# An antibody Fv against a small heat shock protein domain

## The starting interface

The starting design is an antibody Fv that lies across several strands and adjoining loops of its target, an SHSP domain-containing protein from the TACK group of archaea.

Target sequence: MVDQIKLSMDIPGVEKKNLELKVSEKTVIVRASAVIGKRNVHYYRRIDLPVEIDPDSVKARLTAGVLEITARIKPRGFREVTVE

Starting design: VH: EVQLVESGGGLVQPGGSLRLSCAASGFTIRTYLIHWVRQAPGKGLEWVARILAEYDYRNYADSVKGRFTISADTSKNTAYLQMNSLRAEDTAVYYCARSDFYRLTNYLDYWGQGTLVTVSS VL: DIQMTQSPSSLSASVGDRVTITCRASQDIYQNLAWYQQKPGKAPKLLIYSADTLQSGVPSRFSGSGSGTDFTLTISSLQPEDFATYYCQQDLETPPTFGQGTKVEIK

Predicted complex (target, then binder):
Amino acid sequence: MVDQIKLSMDIPGVEKKNLELKVSEKTVIVRASAVIGKRNVHYYRRIDLPVEIDPDSVKARLTAGVLEITARIKPRGFREVTVE
Amino acid sequence: EVQLVESGGGLVQPGGSLRLSCAASGFTIRTYLIHWVRQAPGKGLEWVARILAEYDYRNYADSVKGRFTISADTSKNTAYLQMNSLRAEDTAVYYCARSDFYRLTNYLDYWGQGTLVTVSS
Amino acid sequence: DIQMTQSPSSLSASVGDRVTITCRASQDIYQNLAWYQQKPGKAPKLLIYSADTLQSGVPSRFSGSGSGTDFTLTISSLQPEDFATYYCQQDLETPPTFGQGTKVEIK
Repeated sequence: MVDQIKLSMDIPGVEKKNLELKVSEKTVIVRASAVIGKRNVHYYRRIDLPVEIDPDSVKARLTAGVLEITARIKPRGFREVTVE
Repeated sequence: EVQLVESGGGLVQPGGSLRLSCAASGFTIRTYLIHWVRQAPGKGLEWVARILAEYDYRNYADSVKGRFTISADTSKNTAYLQMNSLRAEDTAVYYCARSDFYRLTNYLDYWGQGTLVTVSS
Repeated sequence: DIQMTQSPSSLSASVGDRVTITCRASQDIYQNLAWYQQKPGKAPKLLIYSADTLQSGVPSRFSGSGSGTDFTLTISSLQPEDFATYYCQQDLETPPTFGQGTKVEIK
């Protein structure tokens, strides 16, 4: 019903406590860390979105090393305005 | 099977124009980033431009901004690179390649065979 | 722009040798590095992404390591089909940028 954008990122070995997700209308930032074997692995992505999103609609789920992010796309175009 | 096939290369004089095509099969270009990467003779690789057709989201290298335009026709499953005001330094083999924007990747998992553009008097 | 510097620019090796190619980024790129193989007259082929993850269909003698600014591609036992030019690429930010290449030659 509502237009959404769905993103995923592979971050194997990351636990939720070591995952930071920040969003704005135009940007998603993922920062995470994990220990894989004896190595510390640092993940970072800054994603410039192709459309503006509603930051308050963002949902994120980490399952089996895959971060899934969904957000509602802000409506574009003309809006009918009621005149008082 | 994923395939990308470039065409439209050739010999052109400085200041001239060419349009390159990148015909895709085995996937829809609408939901993938399609990139152009060029390689001057005997030289390394230089990223040129990309498009996500679903949102007409486009980015260009500084060296080509204002001269090149990337576009896509999803009904033909084909991306295009319109090259204007061509210069000798634009001489290269031009590759198209893809990455999966929705999986947040920018590495290029499939490449076409390339098409040669020669800009010479 | 993030600059990528490969070392060496070329090397000669024999079949069966262990080959190591390095790539250095001008700033922290975390795990955002890919390696490509290019044979003469052909397009590059993806070998490794996310610094250390092998692309499907790529032989296990290829491996990647490193993080941050320093990265290594290793071929554990060089085969005749591995004589090619290898490129690293940062995919952290736009524009994505490539190293200048490392040519691996026979002998």

Every structure and outcome here is a computed prediction, not a laboratory measurement. Numbering runs sequentially along each chain rather than following an antibody scheme. Binder residues are marked VH or VL, and unmarked residues belong to the target.

In CDR-H2, VH Leu52, VH Tyr55 and VH Tyr57 gather around Pro50. In CDR-H3, VH Phe101 and VH Leu104 cover Leu7 and Ile47, VH Tyr102 pairs backbone to backbone with Ser8, and VH Arg103 forms a salt bridge with Asp10. The light chain follows the strand from Val41 to Arg45.

## The central strands and their surroundings

If the binder takes on VH Y57F and VH L104Q, its engagement with the target is predicted to improve. Without the hydroxyl, VH Phe57 loses a hydrogen bond to the Asp48 backbone but rests against Asp48 and Pro50. VH Gln104 keeps contact with Ile47 and trades Leu7 and Ser8 for a hydrogen bond to Arg45, while the Asp10 salt bridge disappears. Either edit could account for the gain, and both enter the running best.

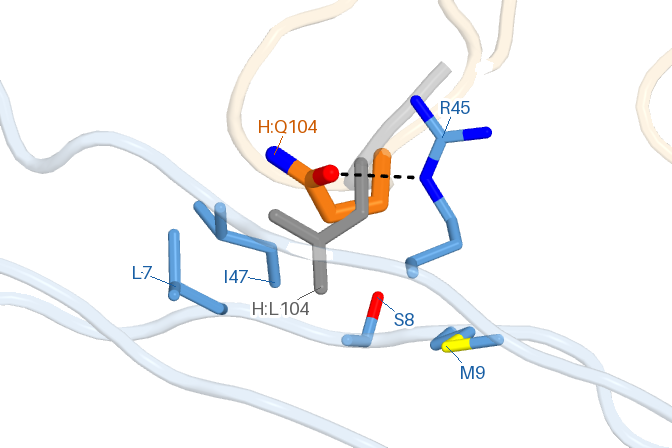
VH L104Q beside Leu7, Ser8, Arg45 and Ile47, with the old side chain gray, the new one orange and target residues blue. Only one of the repeated predictions is pictured each time, with dashes for its possible hydrogen bonds; the text follows the consensus of the predictions, so the two can differ.

Predicted binding by the variant with VH F57Y, R103S, Q104L and N106S trails that of the running best. Two edits are reversions: VH Leu104 regains Leu7 and Ser8, and VH Tyr57 keeps Pro50 but loses Asp48. Both serines only graze the target, as did the residues they replace. Undoing the earlier gain may explain the decline, although the serines could contribute.

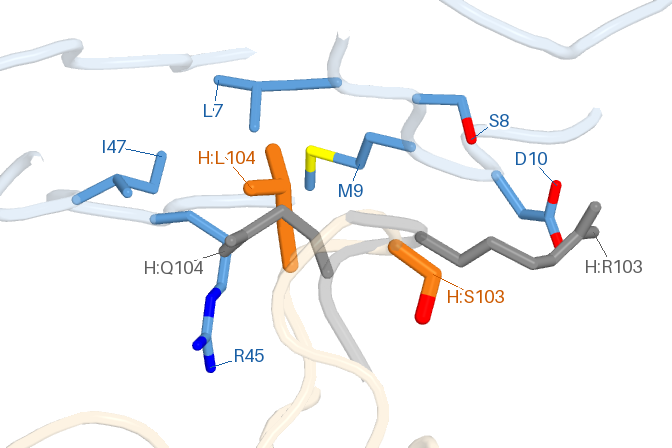
VH Q104L and R103S beside Leu7, Ser8, Asp10, Arg45 and Ile47.

VH Y102Q with VL N32Q is expected to leave the binder holding the target far less tightly. VH Gln102 keeps the backbone bond to Ser8 but lacks the ring that lay against Ile5. VL Gln32, one methylene longer than asparagine, still bonds to Arg45 but misses the Tyr44 backbone. VL Asp91 also loses its backbone hydrogen bond to Arg45, suggesting that this polar network depends on precise spacing.

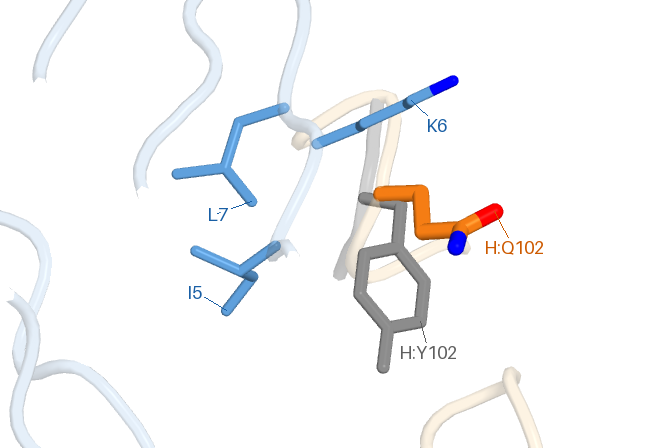
VH Y102Q beside Ile5, Lys6 and Leu7.

The combination of VH R58T, VH Q104M, VL D52S and VL L92N improves predicted affinity. VH Met104 lies against Leu7, Ser8, Arg45 and Ile47 and makes a backbone hydrogen bond to Arg45, while VH Arg103 recovers its salt bridge. A flexible, nonpolar side chain plausibly suits this largely hydrophobic patch.

Meanwhile, VL Ser52 gives up a salt bridge to Arg39, VL Asn92 largely leaves Tyr44, and VH position 58 has no lasting contact before or after. Methionine is thus the likeliest contributor, though its effect is not isolated. All four edits are carried forward into the running best.

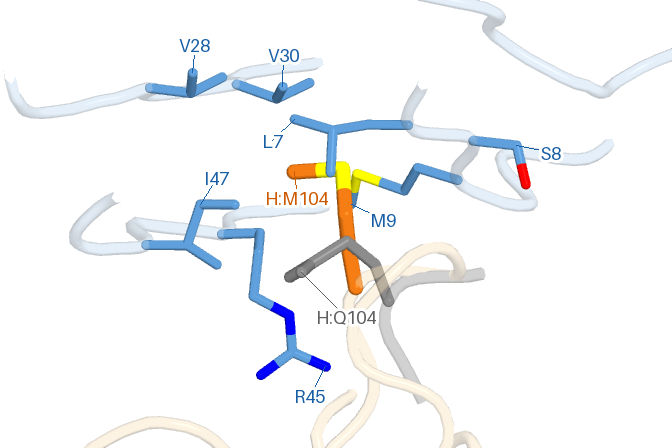
VH Q104M among Leu7, Ser8, Met9, Val28, Val30, Arg45 and Ile47.

## The Pro50 loop and the Val41 patch

With VH F57G and VL Q31P, the binder is predicted to bind far less readily. Glycine removes the ring that covered Asp48, Leu49 and Pro50, and proline abandons the glutamine's contacts with Val41 and Tyr43. The Fv shifts, moving VH Tyr55 from Pro50 to Ile5 and Ile73, perhaps because two separate supports are lost at once.

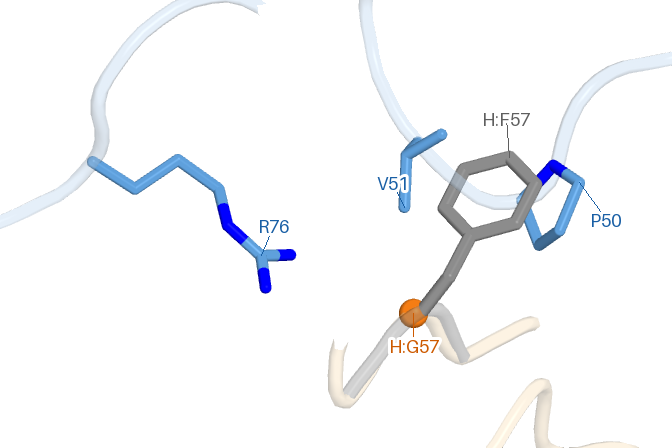
VH F57G near Pro50, Val51 and Arg76, with the earlier binder superimposed on the new pose.

The pair VH Y55I and VL Q31A is modelled as strongly affinity-reducing. VH Ile55 retains Pro50 but no longer reaches Val51, and its neighbours VH Leu52 and VH Phe57 also lose contacts. VL Ala31 appears too short to reach Val41 and Tyr43. Both replacements of VL Gln31 thus vacate the same patch, but each comes with a CDR-H2 edit that may share the cost.

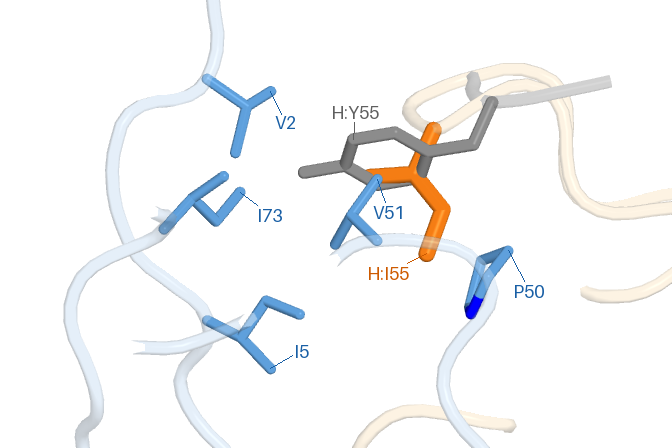
VH Y55I beside Val2, Ile5, Pro50, Val51 and Ile73.

## The edge around Asp10

If the binder takes on VH R103Q and T105W, its engagement is expected to be impaired. VH Gln103 exchanges the Asp10 salt bridge for a hydrogen bond to Ser8. Where threonine made no lasting contact, VH Trp105 covers Met9, Asp10, Tyr43 and Arg45 and bonds to the Asp10 backbone. More contact need not mean a better design: the lost charge pair, or the cost of fitting a bulky ring, may outweigh it.

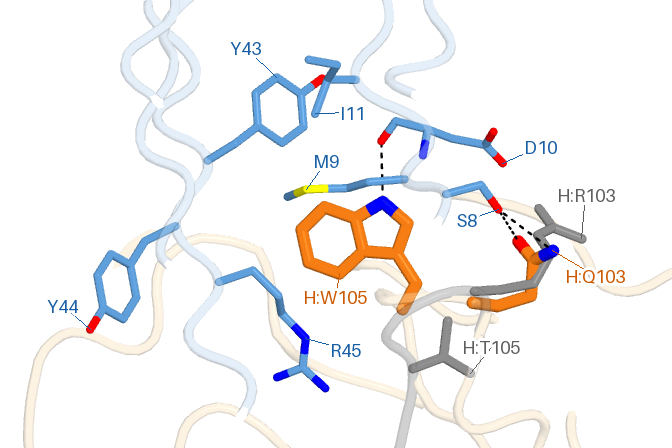
VH T105W and R103Q beside Ser8, Met9, Asp10, Tyr43 and Arg45.

Computed binding by the variant with VH R103Y and VL N92V falls short of the running best. VH Tyr103 touches Ser8 and hydrogen-bonds to Asp10, and VL Val92 restores packing against Tyr44. A neutral hydrogen bond may be a poor substitute for the salt bridge, although the valine's effect cannot be separated.

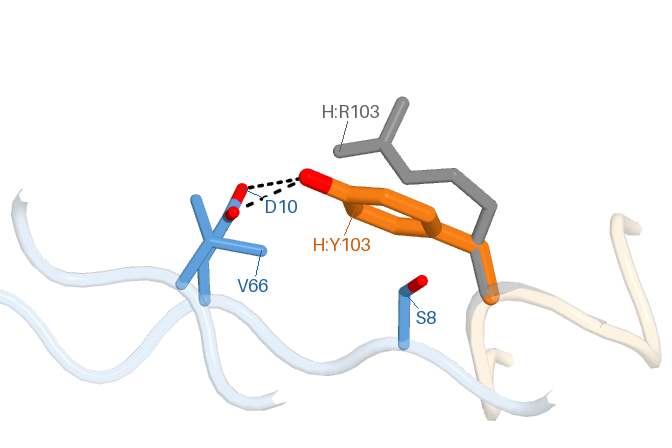
VH R103Y beside Ser8, Asp10 and Val66.

Together, VH F101H, VH R103H, VH M104T and VL Y30L are predicted to leave the binder much less tightly bound. The Fv cannot be placed reliably, so its new contacts are unknown. The replaced residues engaged Pro50, Asp10, the Leu7 patch and Tyr44, and disturbing all these sites may leave too little to anchor it.

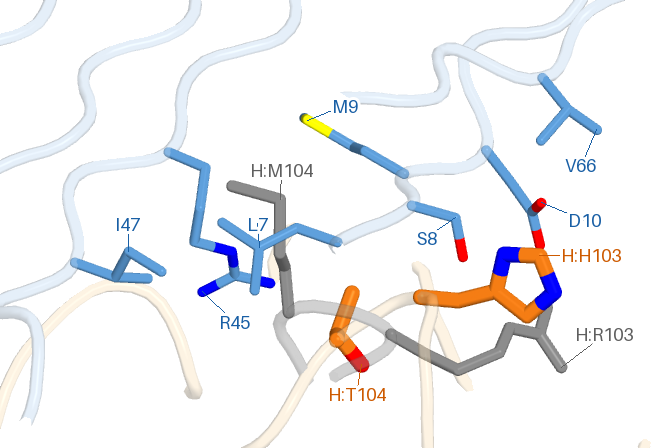
VH M104T and R103H near Leu7, Asp10, Arg45 and Ile47, with the variant superimposed on the earlier design's pose.

## From His42 to Pro50

The pair VH F57M and VL Y30W leaves predicted affinity about as it is. VH Met57 holds Pro50 but releases Asp48 and Leu49, while VL Trp30 covers His42 and Tyr44 as tyrosine did. Both sites seem to tolerate a similar large side chain, unless opposing effects cancel. Neither edit is carried forward.

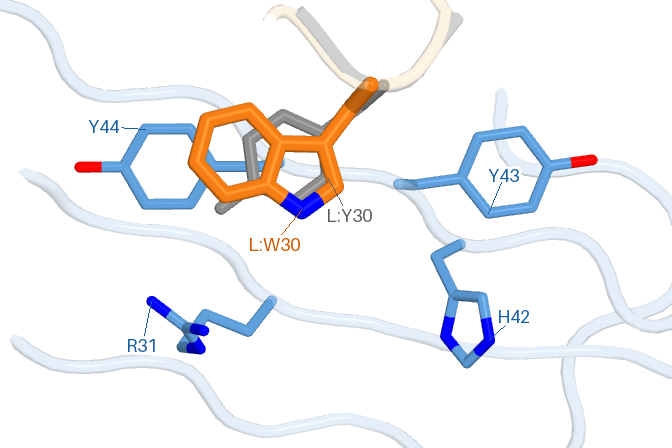
VL Y30W beside Arg31, His42, Tyr43 and Tyr44 of the target.

Given VH Y102L and VL D91Y, the binder is expected to bind much less readily. VH Leu102 preserves the backbone pairing with Ser8. VL Asp91 held Arg45 through both a salt bridge and a backbone hydrogen bond, whereas tyrosine only brushes it. Depriving Arg45 of its acidic partner is the most visible explanation, but losing the VH ring may also matter.

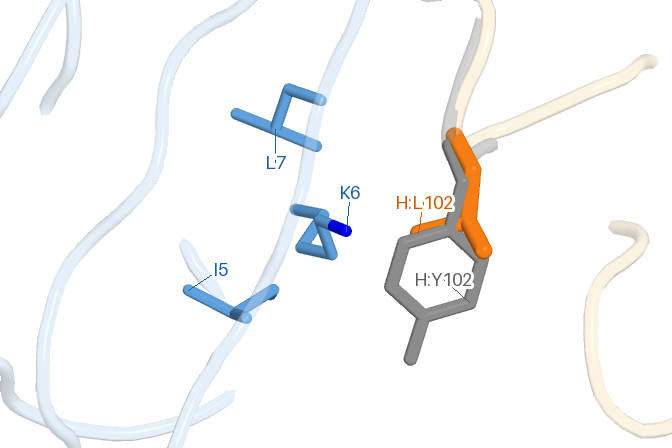
VH Y102L beside Ile5, Lys6 and Leu7.

The set VH F57S, VH F101W, VL Y30L and VL Q31Y is computed to be strongly affinity-reducing. No dependable pose emerges, so new contacts cannot explain the result. The edits remove rings that lay against Pro50 and Tyr44 while enlarging nearby side chains, which could spoil the fit of both chains.

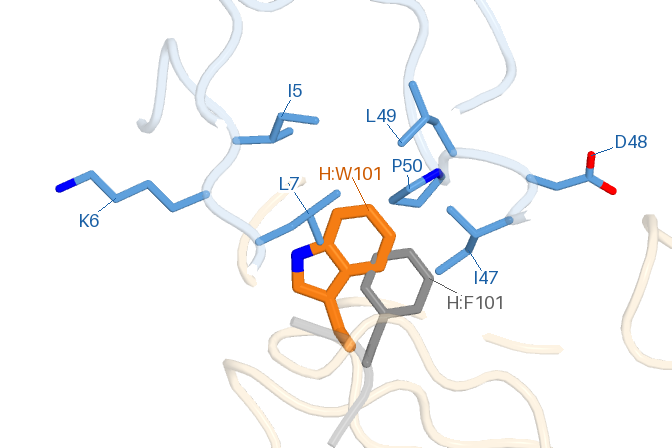
VH F101W near Ile5, Leu7, Ile47 and Pro50.

If the binder takes on VL Y30R and N92I, its predicted engagement is greatly impaired. VL Arg30 keeps Tyr44 but loses His42 and brings a positive charge close to the target's Arg31, where repulsion is plausible. VL Ile92 gains packing on Tyr44, yet VL Gln31 loses Tyr43, and both VH Met104 and VL Asp91 lose part of their hold on Arg45.

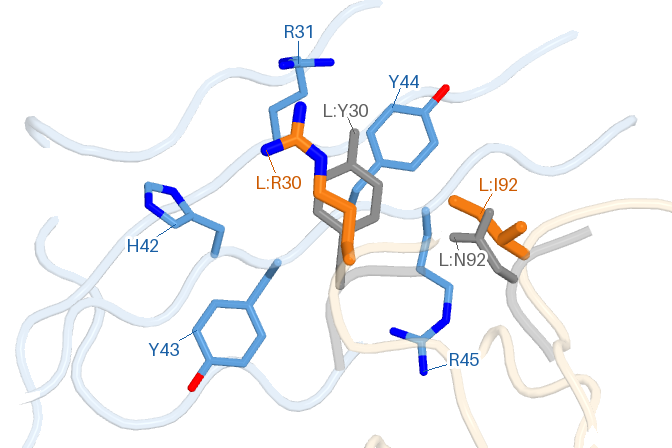
VL Y30R and N92I beside Arg31, His42, Tyr44 and Arg45 of the target.

Modelled binding by the variant with VH Y102S, VL Y30F, VL N32R and VL N92D lags far behind the running best. VH Ser102 keeps the Ser8 backbone bond, and VL Phe30 retains Tyr44 but not His42. VL Arg32 leans on Tyr44 and bonds to the Arg46 backbone, replacing asparagine's bonds to Tyr44 and Arg45. VL Asp92 gains a hydrogen bond to Tyr44 and a salt bridge to Arg46. However, the Fv shifts and VH Tyr55 leaves Pro50 and Val51, so the new bonds may come at the expense of the wider fit.

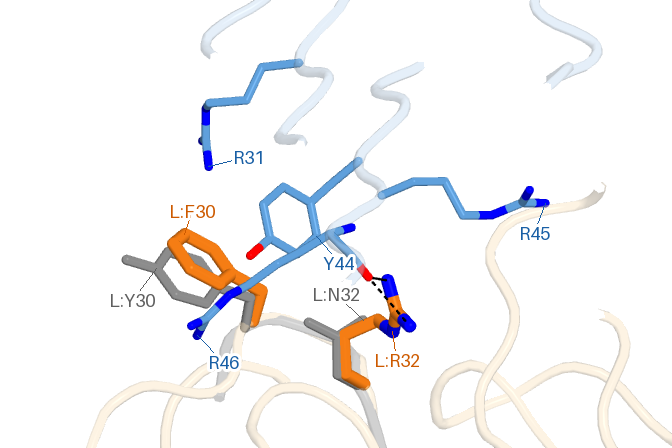
VL Y30F and N32R near target Arg31, Tyr44, Arg45 and Arg46, with the earlier binder superimposed on the new pose.

VH F57H with VH Y102V is predicted to leave the binder holding less tightly. The smaller, more polar VH His57 touches Pro50 but not Asp48 or Leu49. VH Val102 keeps its backbone bond, while VH Met104 loses Ser8. Methionine at VH position 57 lost the same contacts without an overall penalty, so histidine's polarity or the missing tyrosine may matter more here.

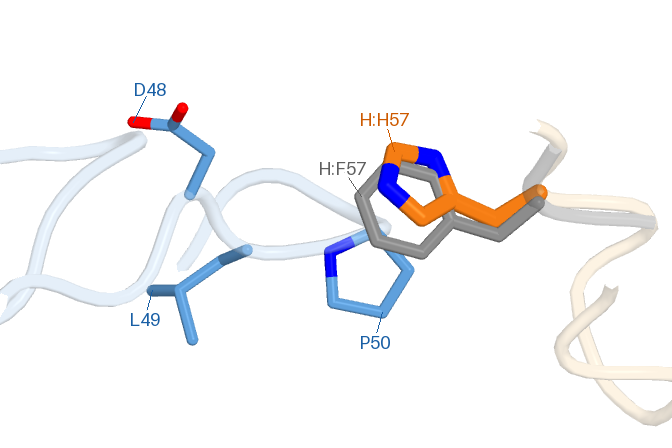
VH F57H beside Asp48, Leu49 and Pro50.

## The whole interface

The best design overall is the fourth variant, which differs from the start by VH Y57F, R58T and L104M and by VL D52S and L92N. Its interface is modelled with confidence, and it is predicted to bind better than the starting design.

Final design: VH: EVQLVESGGGLVQPGGSLRLSCAASGFTIRTYLIHWVRQAPGKGLEWVARILAEYDFTNYADSVKGRFTISADTSKNTAYLQMNSLRAEDTAVYYCARSDFYRMTNYLDYWGQGTLVTVSS VL: DIQMTQSPSSLSASVGDRVTITCRASQDIYQNLAWYQQKPGKAPKLLIYSASTLQSGVPSRFSGSGSGTDFTLTISSLQPEDFATYYCQQDNETPPTFGQGTKVEIK

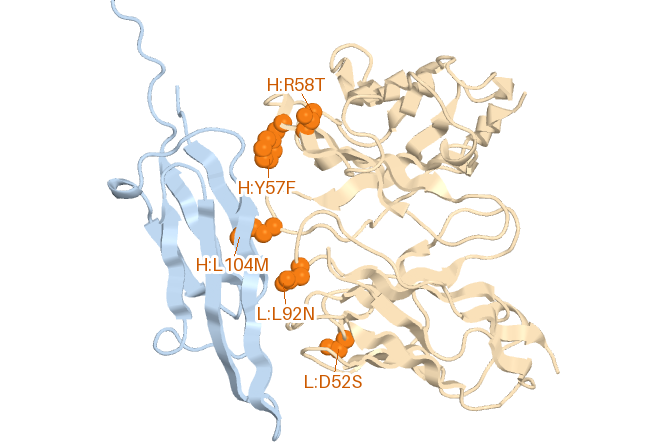
The final complex, with the target pale blue, the binder pale orange and side chains that differ from the start as orange spheres.

Because edits always came in groups, preferences at single positions remain inferences. Around Pro50, the predictions favor large nonpolar or aromatic side chains: VH Leu52, VH Tyr55, VH Phe101, and phenylalanine or perhaps methionine at VH position 57. In the centre, they favor flexible VH Met104 against Leu7 and Ile47, with positive VH Arg103 facing Asp10. Every variant replacing VH Tyr102 fares worse, although its backbone bond survives and so does not explain the preference.

On the light chain, the predictions favor tyrosine or tryptophan at VL position 30 over His42 and Tyr44, the reach of VL Gln31 toward Val41 and Tyr43, and the short polar pair VL Asn32 and VL Asp91 at Arg45. They disfavor positive charge near the target's Arg31, very small side chains at VH position 57, and new contacts gained at the cost of the Asp10 or Arg45 salt bridges.